The target is a type II toxin-antitoxin system HicB family antitoxin from Gemmatimonadota, possibly a single domain of it.

Target sequence: MSTKAENINYYMNLPYGERVLREVLEDGSSYYVARVVELEGCTSHGDTPAEALWNLQDAKLLYIETMLEDGLEPPLPRNQAVQRAT

Starting nanobody, numbered sequentially along the chain: QVQLQESGGGLVQPGGSLRLSCIASGRTSGISSMGWFRQVPGKERTFVSGIILINDKTYYVNSVKGRFTISRDRAKNTVYLQMNSLKPEDTAVYYCAAIDSVTRSRYWGQGTQVTVSS

Structure prediction before any mutation:
């Protein structure tokens, strides 16, 4: 039986997909939006791809923590070969 | 509360090296990540490098890749930024940042000046 903290650490170390897209504003400036592929709505932003990806890790932590607090199991990464047996 | 204290800044010639340190103290058990930002007068702080403490993954803005290395000492709650091959464009005040996942707060140090000039 895992504790909540152990469950959070387990999901934080899974190989979730991460994507970064450049957004160009009307004034010609740009920023970057990062997202976790398997976690719908888990996003962040930054002035560079690196900042956006770094910020994404805190968004991921919050997302996973909230699901576990609600009694939900976060989706697993799409690579089904790493799924845990129950 | 978390308090961050930077050190290691100074004046250096182009091509030189500096090593910055940031010591976290206080209620540090919830700190999930640490990093470095820099600020030139009249502009916003911009991201330089970050590290995720649970897995030691590192992130760098492209302009510093290959020249700067972020690392940490797990036992001392300390993060380092080794800055090699410094350029005048690296001149800025460097700020340590920490994110506390428990309180969902971001903390900043007071900054350390790095000046690269011939």
């Amino acid at each position: 039986m895992s504790t909540k903290a152990e469950n959070i650490n387990y999901y934080m170390n899974l190989p979730y997909g991460e994507r970064v897209l450049r957004e160009v504003l009307e004034d010609g400036s740009s920023y970057y939006v990062a997202r976790v592929v398997e976690l719908e709505g888990c996003t962040s932003h930054g002035d560079t791809p690196a900042e956006a990806l770094w910020n994404l890790q805190d968004a991921k932590l919050l997302y996973i923590e909230t699901m576990l607090e609600d009694g939900l199991e976060p989706p697993l990464p799409r690579n089904q070969a790493v799924q845990r047996a129950t | 509360q978390v308090q961050l204290q930077e050190s290691g800044g100074g004046l250096v010639q182009p091509g030189g090296s500096l090593r910055l340190s940031c010591i976290a103290s206080g209620r540090t058990s919830g700190i999930s990540s640490m990093g470095w930002f820099r600020q030139v007068p009249g502009k916003e702080r911009t991201f330089v490098s970050g590290i995720i403490l649970i897995n030691d993954k590192t992130y760098y803005v492209n302009s510093v890749k290959g020249r700067f290395t972020i690392s940490r000492d797990r036992a001392k709650n300390t993060v380092y930024l080794q800055m090699n091959s410094l350029k005048p464009e690296d001149t800025a005040v460097y700020y340590c940042a920490a994110i506390d996942s428990v309180t969902r707060s971001r903390y900043w140090g007071q900054g350390t000046q790095v000046t690269v000039s011939s």

All structures here are model-generated, and the effects on binding are predicted from them rather than measured.

Round 1 makes two changes to the starting nanobody, the initial template: S33→D in CDR1 and G50→L in CDR2. S33 rests against the target's W54, which G50 only grazes. The pair is predicted to be strongly deleterious, and the model finds no reliable placement for the binder. Aspartate may be repelled by the target's nearby D58, and leucine may crowd W54, but the two effects cannot be separated here.

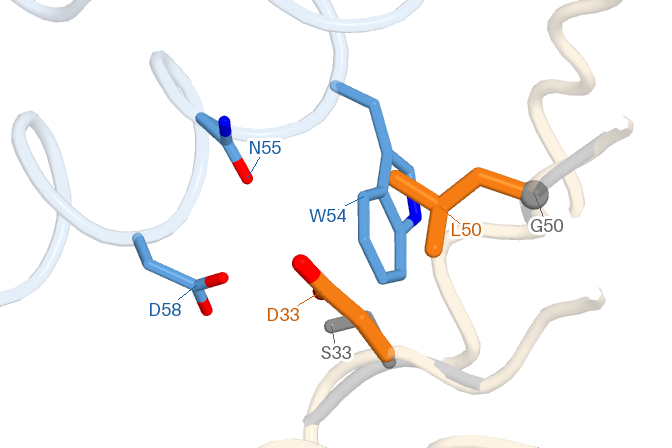
S33→D and G50→L near target W54, N55 and D58, with old side chains in gray, new ones in orange and target residues in blue. Dashes in these pictures mark polar contacts in a single prediction; a bond that most other predictions lack is treated as absent in the text.

Round 2 combines Y59→A in CDR2 with I99→V in CDR3. Y59 lies against target L53, W54 and Q57, and I99 against W54 and D58. The variant scores far below the template and has no dependable binding orientation. Both changes shorten side chains around W54, which may leave that ring poorly covered.

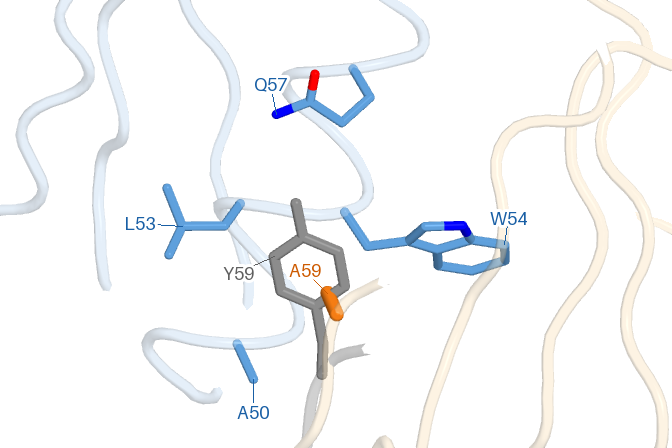
Y59→A beside target A50, L53, W54 and Q57.

In round 3, CDR1 receives S32→N and G35→S. S32 hydrogen-bonds to target D58, while G35 brushes W54. By the model, this variant is less likely to bind. The nanobody adopts a different orientation, in which N32 still hydrogen-bonds to D58 and also leans on it, and S35 has no consistent contact. With that bond preserved, the cost may come from the repositioning.

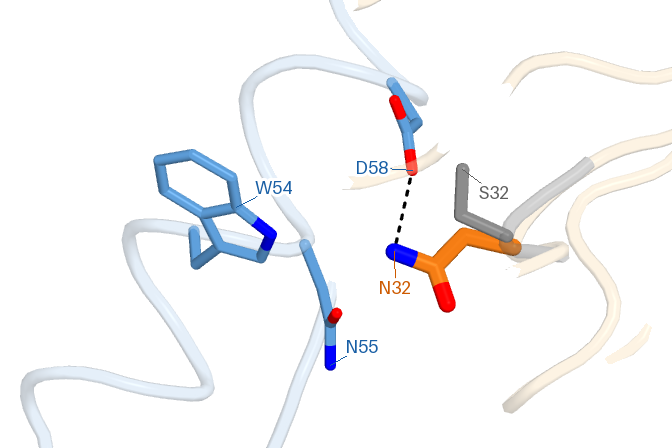
S32→N with target W54, N55 and D58.

Round 4 introduces S32→R and, in CDR2, N55→R. These replace the serine bonded to target D58 and an asparagine in faint contact with target N13. Together they are predicted to weaken binding greatly. The binder's R55 settles against N13, and its S101 gains a hydrogen bond to D58, but R32 only skims target N9 and L61. Despite its favorable charge, arginine may be too long to pair with D58 from position 32, though neither change is tested alone.

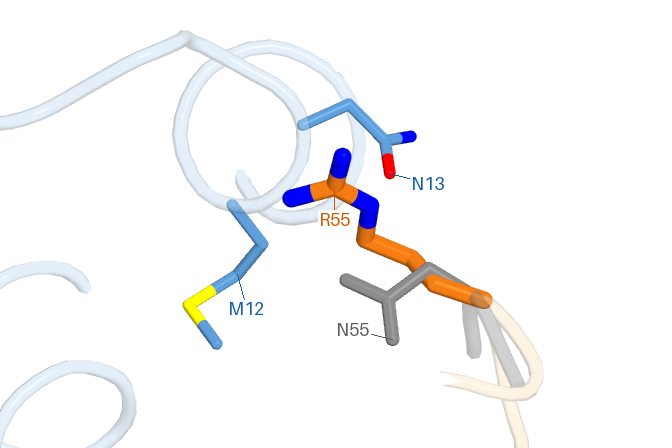
N55→R next to target M12 and N13.

Round 5 pairs G50→E with Y59→F, altering the glycine at the edge of target W54 and the tyrosine covering L53, W54 and Q57. The result is a steep fall in predicted binding, with no well-defined complex. Phenylalanine removes just a hydroxyl, whereas glutamate adds bulk and charge beside the tryptophan. That makes G50→E the likelier cause on chemical grounds.

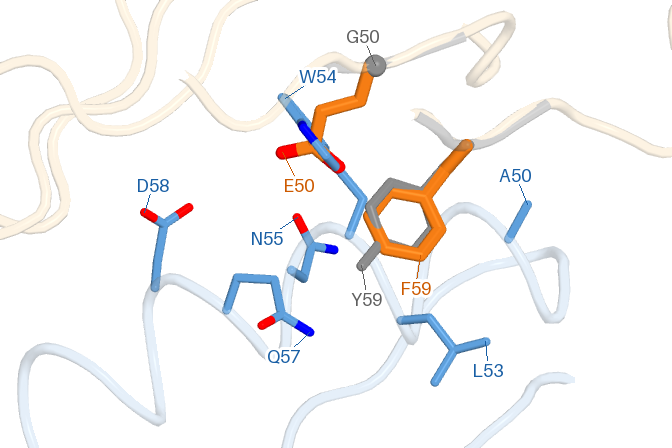
Y59→F and G50→E among target A50, L53, W54, N55, Q57 and D58.

Round 6 tests G50→L by itself, at the position that lightly touches target W54. It scores far below the template, and the binder cannot be placed with any certainty. This change is therefore enough to reproduce the outcome of round 1, leaving the effect of S33→D unknown. Leucine probably fills space that the tryptophan needs.

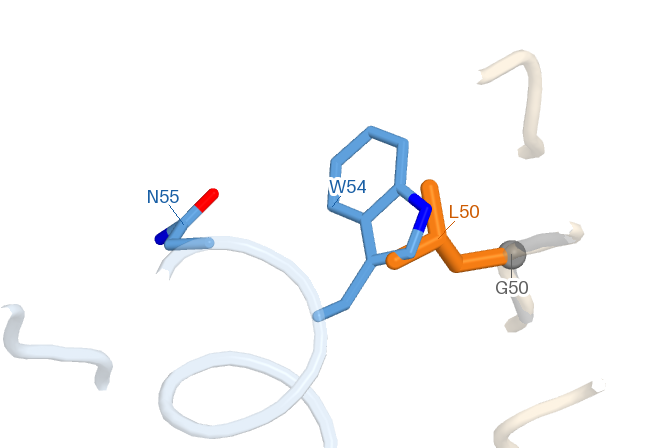
G50→L with target W54 and N55.

The changes in round 7 are Y59→R and, in CDR3, R106→I. Y59 contacts target L53, W54 and Q57, and R106 hydrogen-bonds to target N55. The pair is predicted to diminish binding sharply, and no trustworthy arrangement emerges. Isoleucine cannot make that side-chain hydrogen bond, and a flexible, charged arginine may be a poor substitute for an aromatic ring. Either could be responsible.

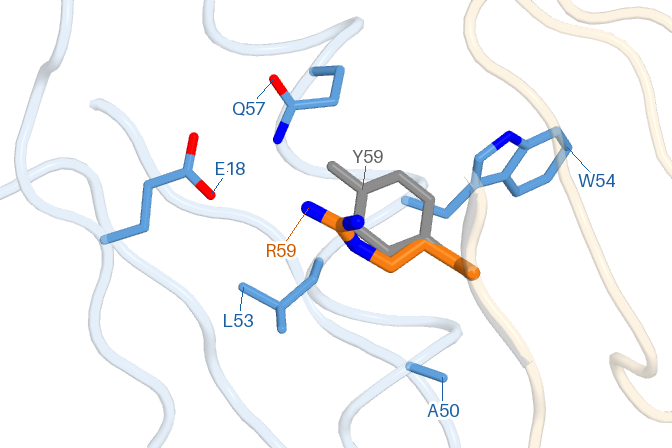
Y59→R near target E18, A50, L53, W54 and Q57.

Round 8 makes the single change G50→S, adding a small polar side chain where the glycine just reaches target W54. The model rates the variant much less likely to bind and gives it no settled position. Since serine is so small, the site seems to have almost no spare room, or to need glycine's backbone flexibility.

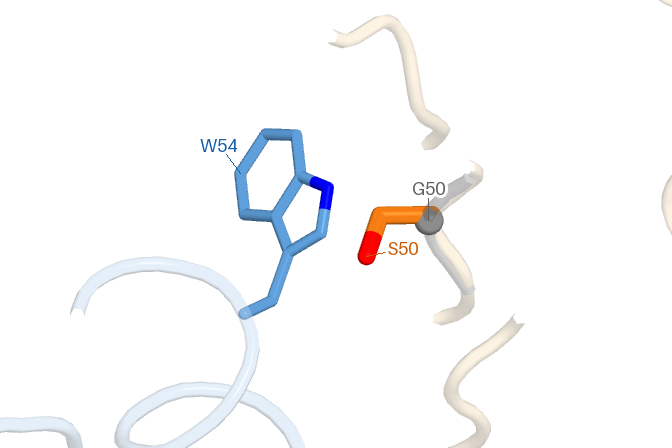
G50→S beside target W54.

Round 9 takes G35→S alone, at the CDR1 glycine that grazes target W54. It is predicted to be highly deleterious. S35 now presses on W54, but the binder shifts: F37 and I99 lose that ring, and Y59 loses target L53. The serine appears to displace the tryptophan from better partners. The same change cost less alongside S32→N in round 3, perhaps because that variant docked differently.

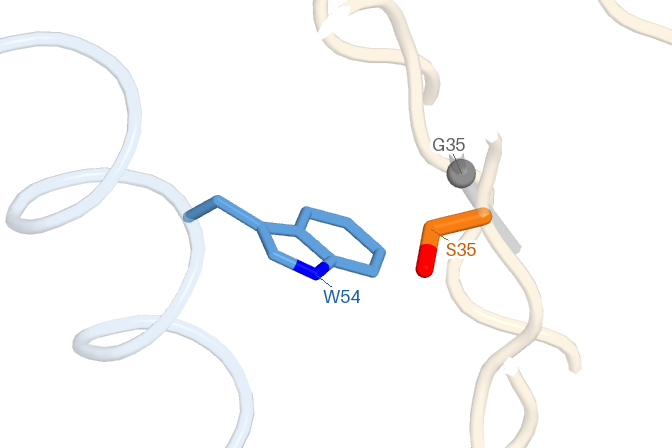
G35→S beside target W54.

Round 10 applies Y59→L to the tyrosine spanning target L53, W54 and Q57. This variant scores below the template. Leucine keeps L53 and W54 but loses Q57, and a new salt bridge from binder K57 to target E18 does not make up the difference. A smaller hydrophobic side chain seems to do only part of the tyrosine's job.

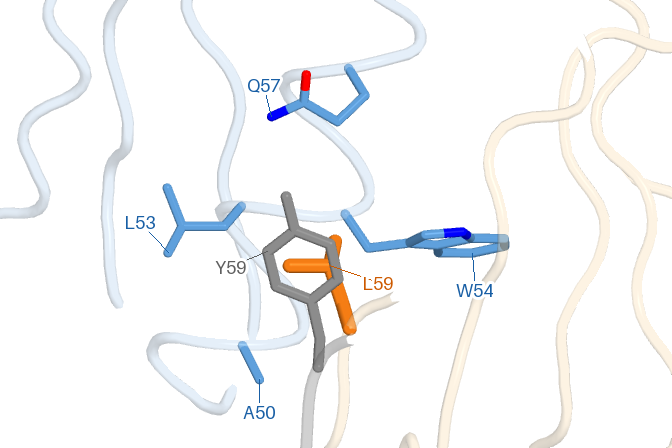
Y59→L with target A50, L53, W54 and Q57.

In round 11, the change is G50→T, again at the glycine bordering target W54. It is predicted to weaken binding severely, and the model cannot fix the binder in place. Threonine branches close to the backbone, which would suit neither a tight space nor a site needing flexibility.

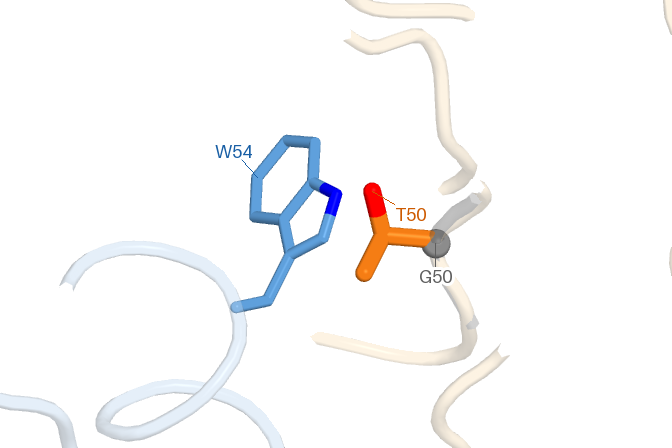
G50→T beside target W54.

Round 12 tries G50→Y, putting an aromatic ring where glycine makes marginal contact with target W54. The variant falls far below the template in score and yields no credible complex. Two such rings could stack in principle, but there is probably no room for that here.

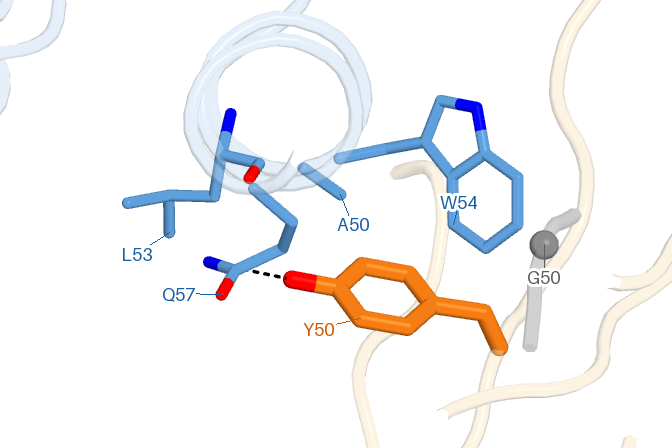
G50→Y near target A50, L53, W54 and Q57.

Round 13 brings two CDR3 changes, V102→A and S105→T. Neither original residue touches the target consistently. The pair is predicted to be beneficial, and the variant becomes the template. The new residues make no persistent contact either, so the interface contacts do not explain the gain. An effect on loop shape is possible, and neither change can be credited individually.

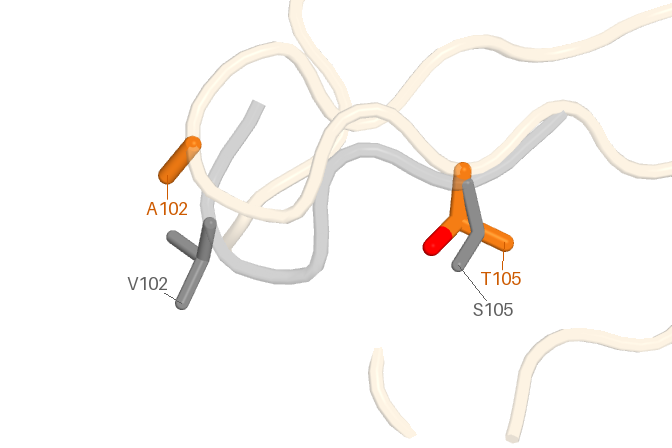
V102→A and S105→T, with no target residue close enough to be drawn.

Round 14 adds S101→A in CDR3, where the serine loosely brushes target D58, L61 and L62. This is predicted to boost binding and is carried into the template. A101 sits against D58. Dropping the hydroxyl may let the loop fit more closely, without having to bury a polar group that lacks a steady partner.

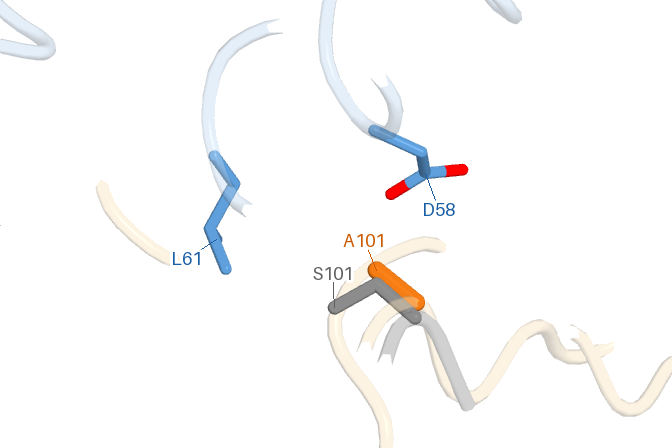
S101→A with target D58 and L61.

Round 15 makes I99→N, replacing the CDR3 isoleucine that lies against target W54 and D58. The variant scores above the template and takes its place. N99 gives up the W54 contact and hydrogen-bonds to D58, while binder R104 comes to rest on target L62 and R106 on W54. An amide probably suits the carboxylate better than a hydrocarbon does, and R106 may compensate at the tryptophan.

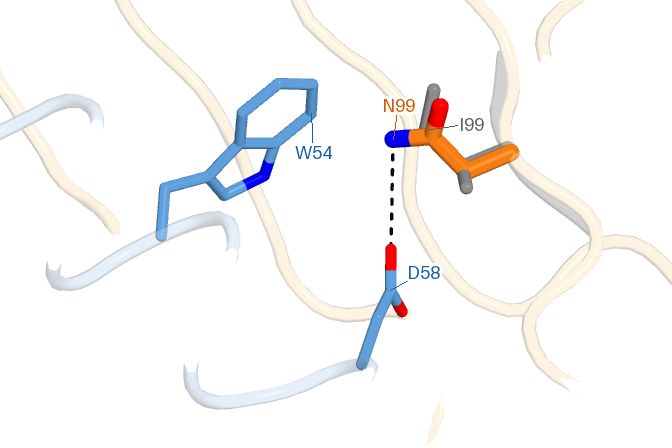
I99→N with target W54 and D58.

Round 16 combines G50→W with I54→N in CDR2. G50 skirts target W54, and the binder's I54 now nestles against target I8, N9 and M12. By the model, the variant is far less likely to bind, and its placement is unresolved. Earlier results at position 50 suggest that tryptophan alone could account for this. Asparagine may also fit the largely nonpolar patch poorly, but its share is unknown.

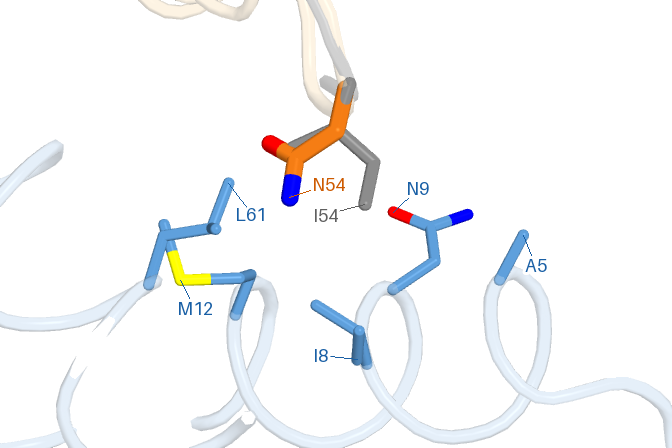
I54→N near target A5, I8, N9, M12 and L61.

Round 17 tests N55→M at the binder asparagine, which in the current template hydrogen-bonds to target N13. The change is predicted to be neutral, and the template stays as it is. Methionine lies against target M12 instead, apparently exchanging a polar contact for a nonpolar one of similar value.

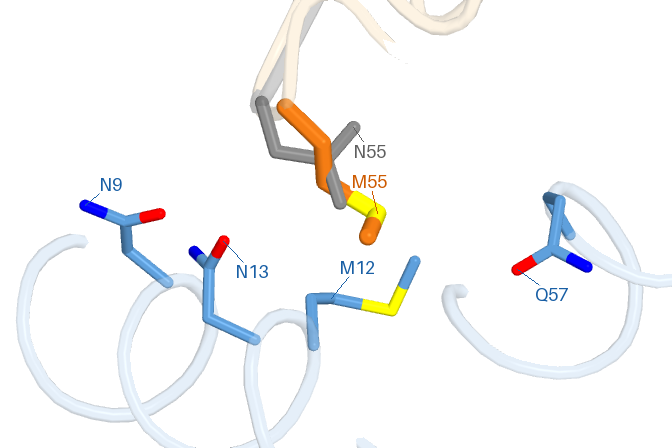
N55→M among target N9, M12, N13 and Q57.

The best design overall is the template from round 15, carrying I99→N, S101→A, V102→A and S105→T, all in CDR3. It scores far above the starting nanobody, and the model is confident of its interface.

Final sequence: QVQLQESGGGLVQPGGSLRLSCIASGRTSGISSMGWFRQVPGKERTFVSGIILINDKTYYVNSVKGRFTISRDRAKNTVYLQMNSLKPEDTAVYYCAANDAATRTRYWGQGTQVTVSS

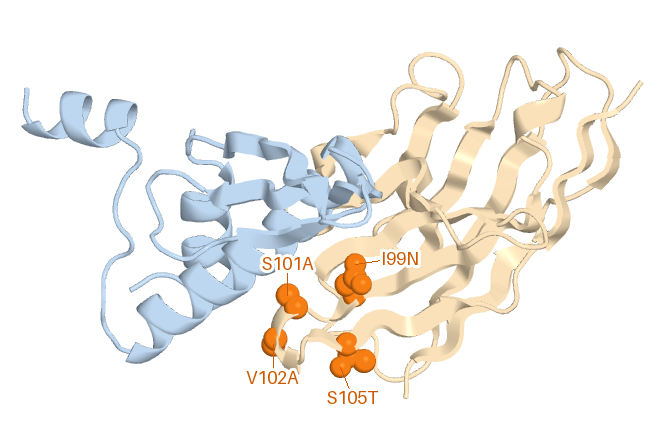
The final complex, with the target in pale blue, the binder in pale orange and the side chains that differ from the start as orange spheres.

The predictions favor a binder that encloses the target's W54 and supplies hydrogen bonds to its D58. Binder S33, F37, F47, I52, Y59 and R106 surround the tryptophan, and glycines at 35 and 50 appear to leave it room. Position 59 does best with tyrosine, which also covers target L53 and hydrogen-bonds to Q57. At D58, the model favors small, neutral donors, namely binder S32, S33 and N99, with a compact alanine at 101.

Around this center, the best design holds a hydrophobic I54 against target I8, N9 and M12, and bonds R106 to target N55, although neither binder residue is varied alone. Binder position 55 accepts either asparagine facing target N13 or methionine facing M12. The predictions argue against any side chain at position 50, serine at 35, and trading the ring at 59 for a smaller residue. A new contact is not expected to help if it displaces those already holding W54.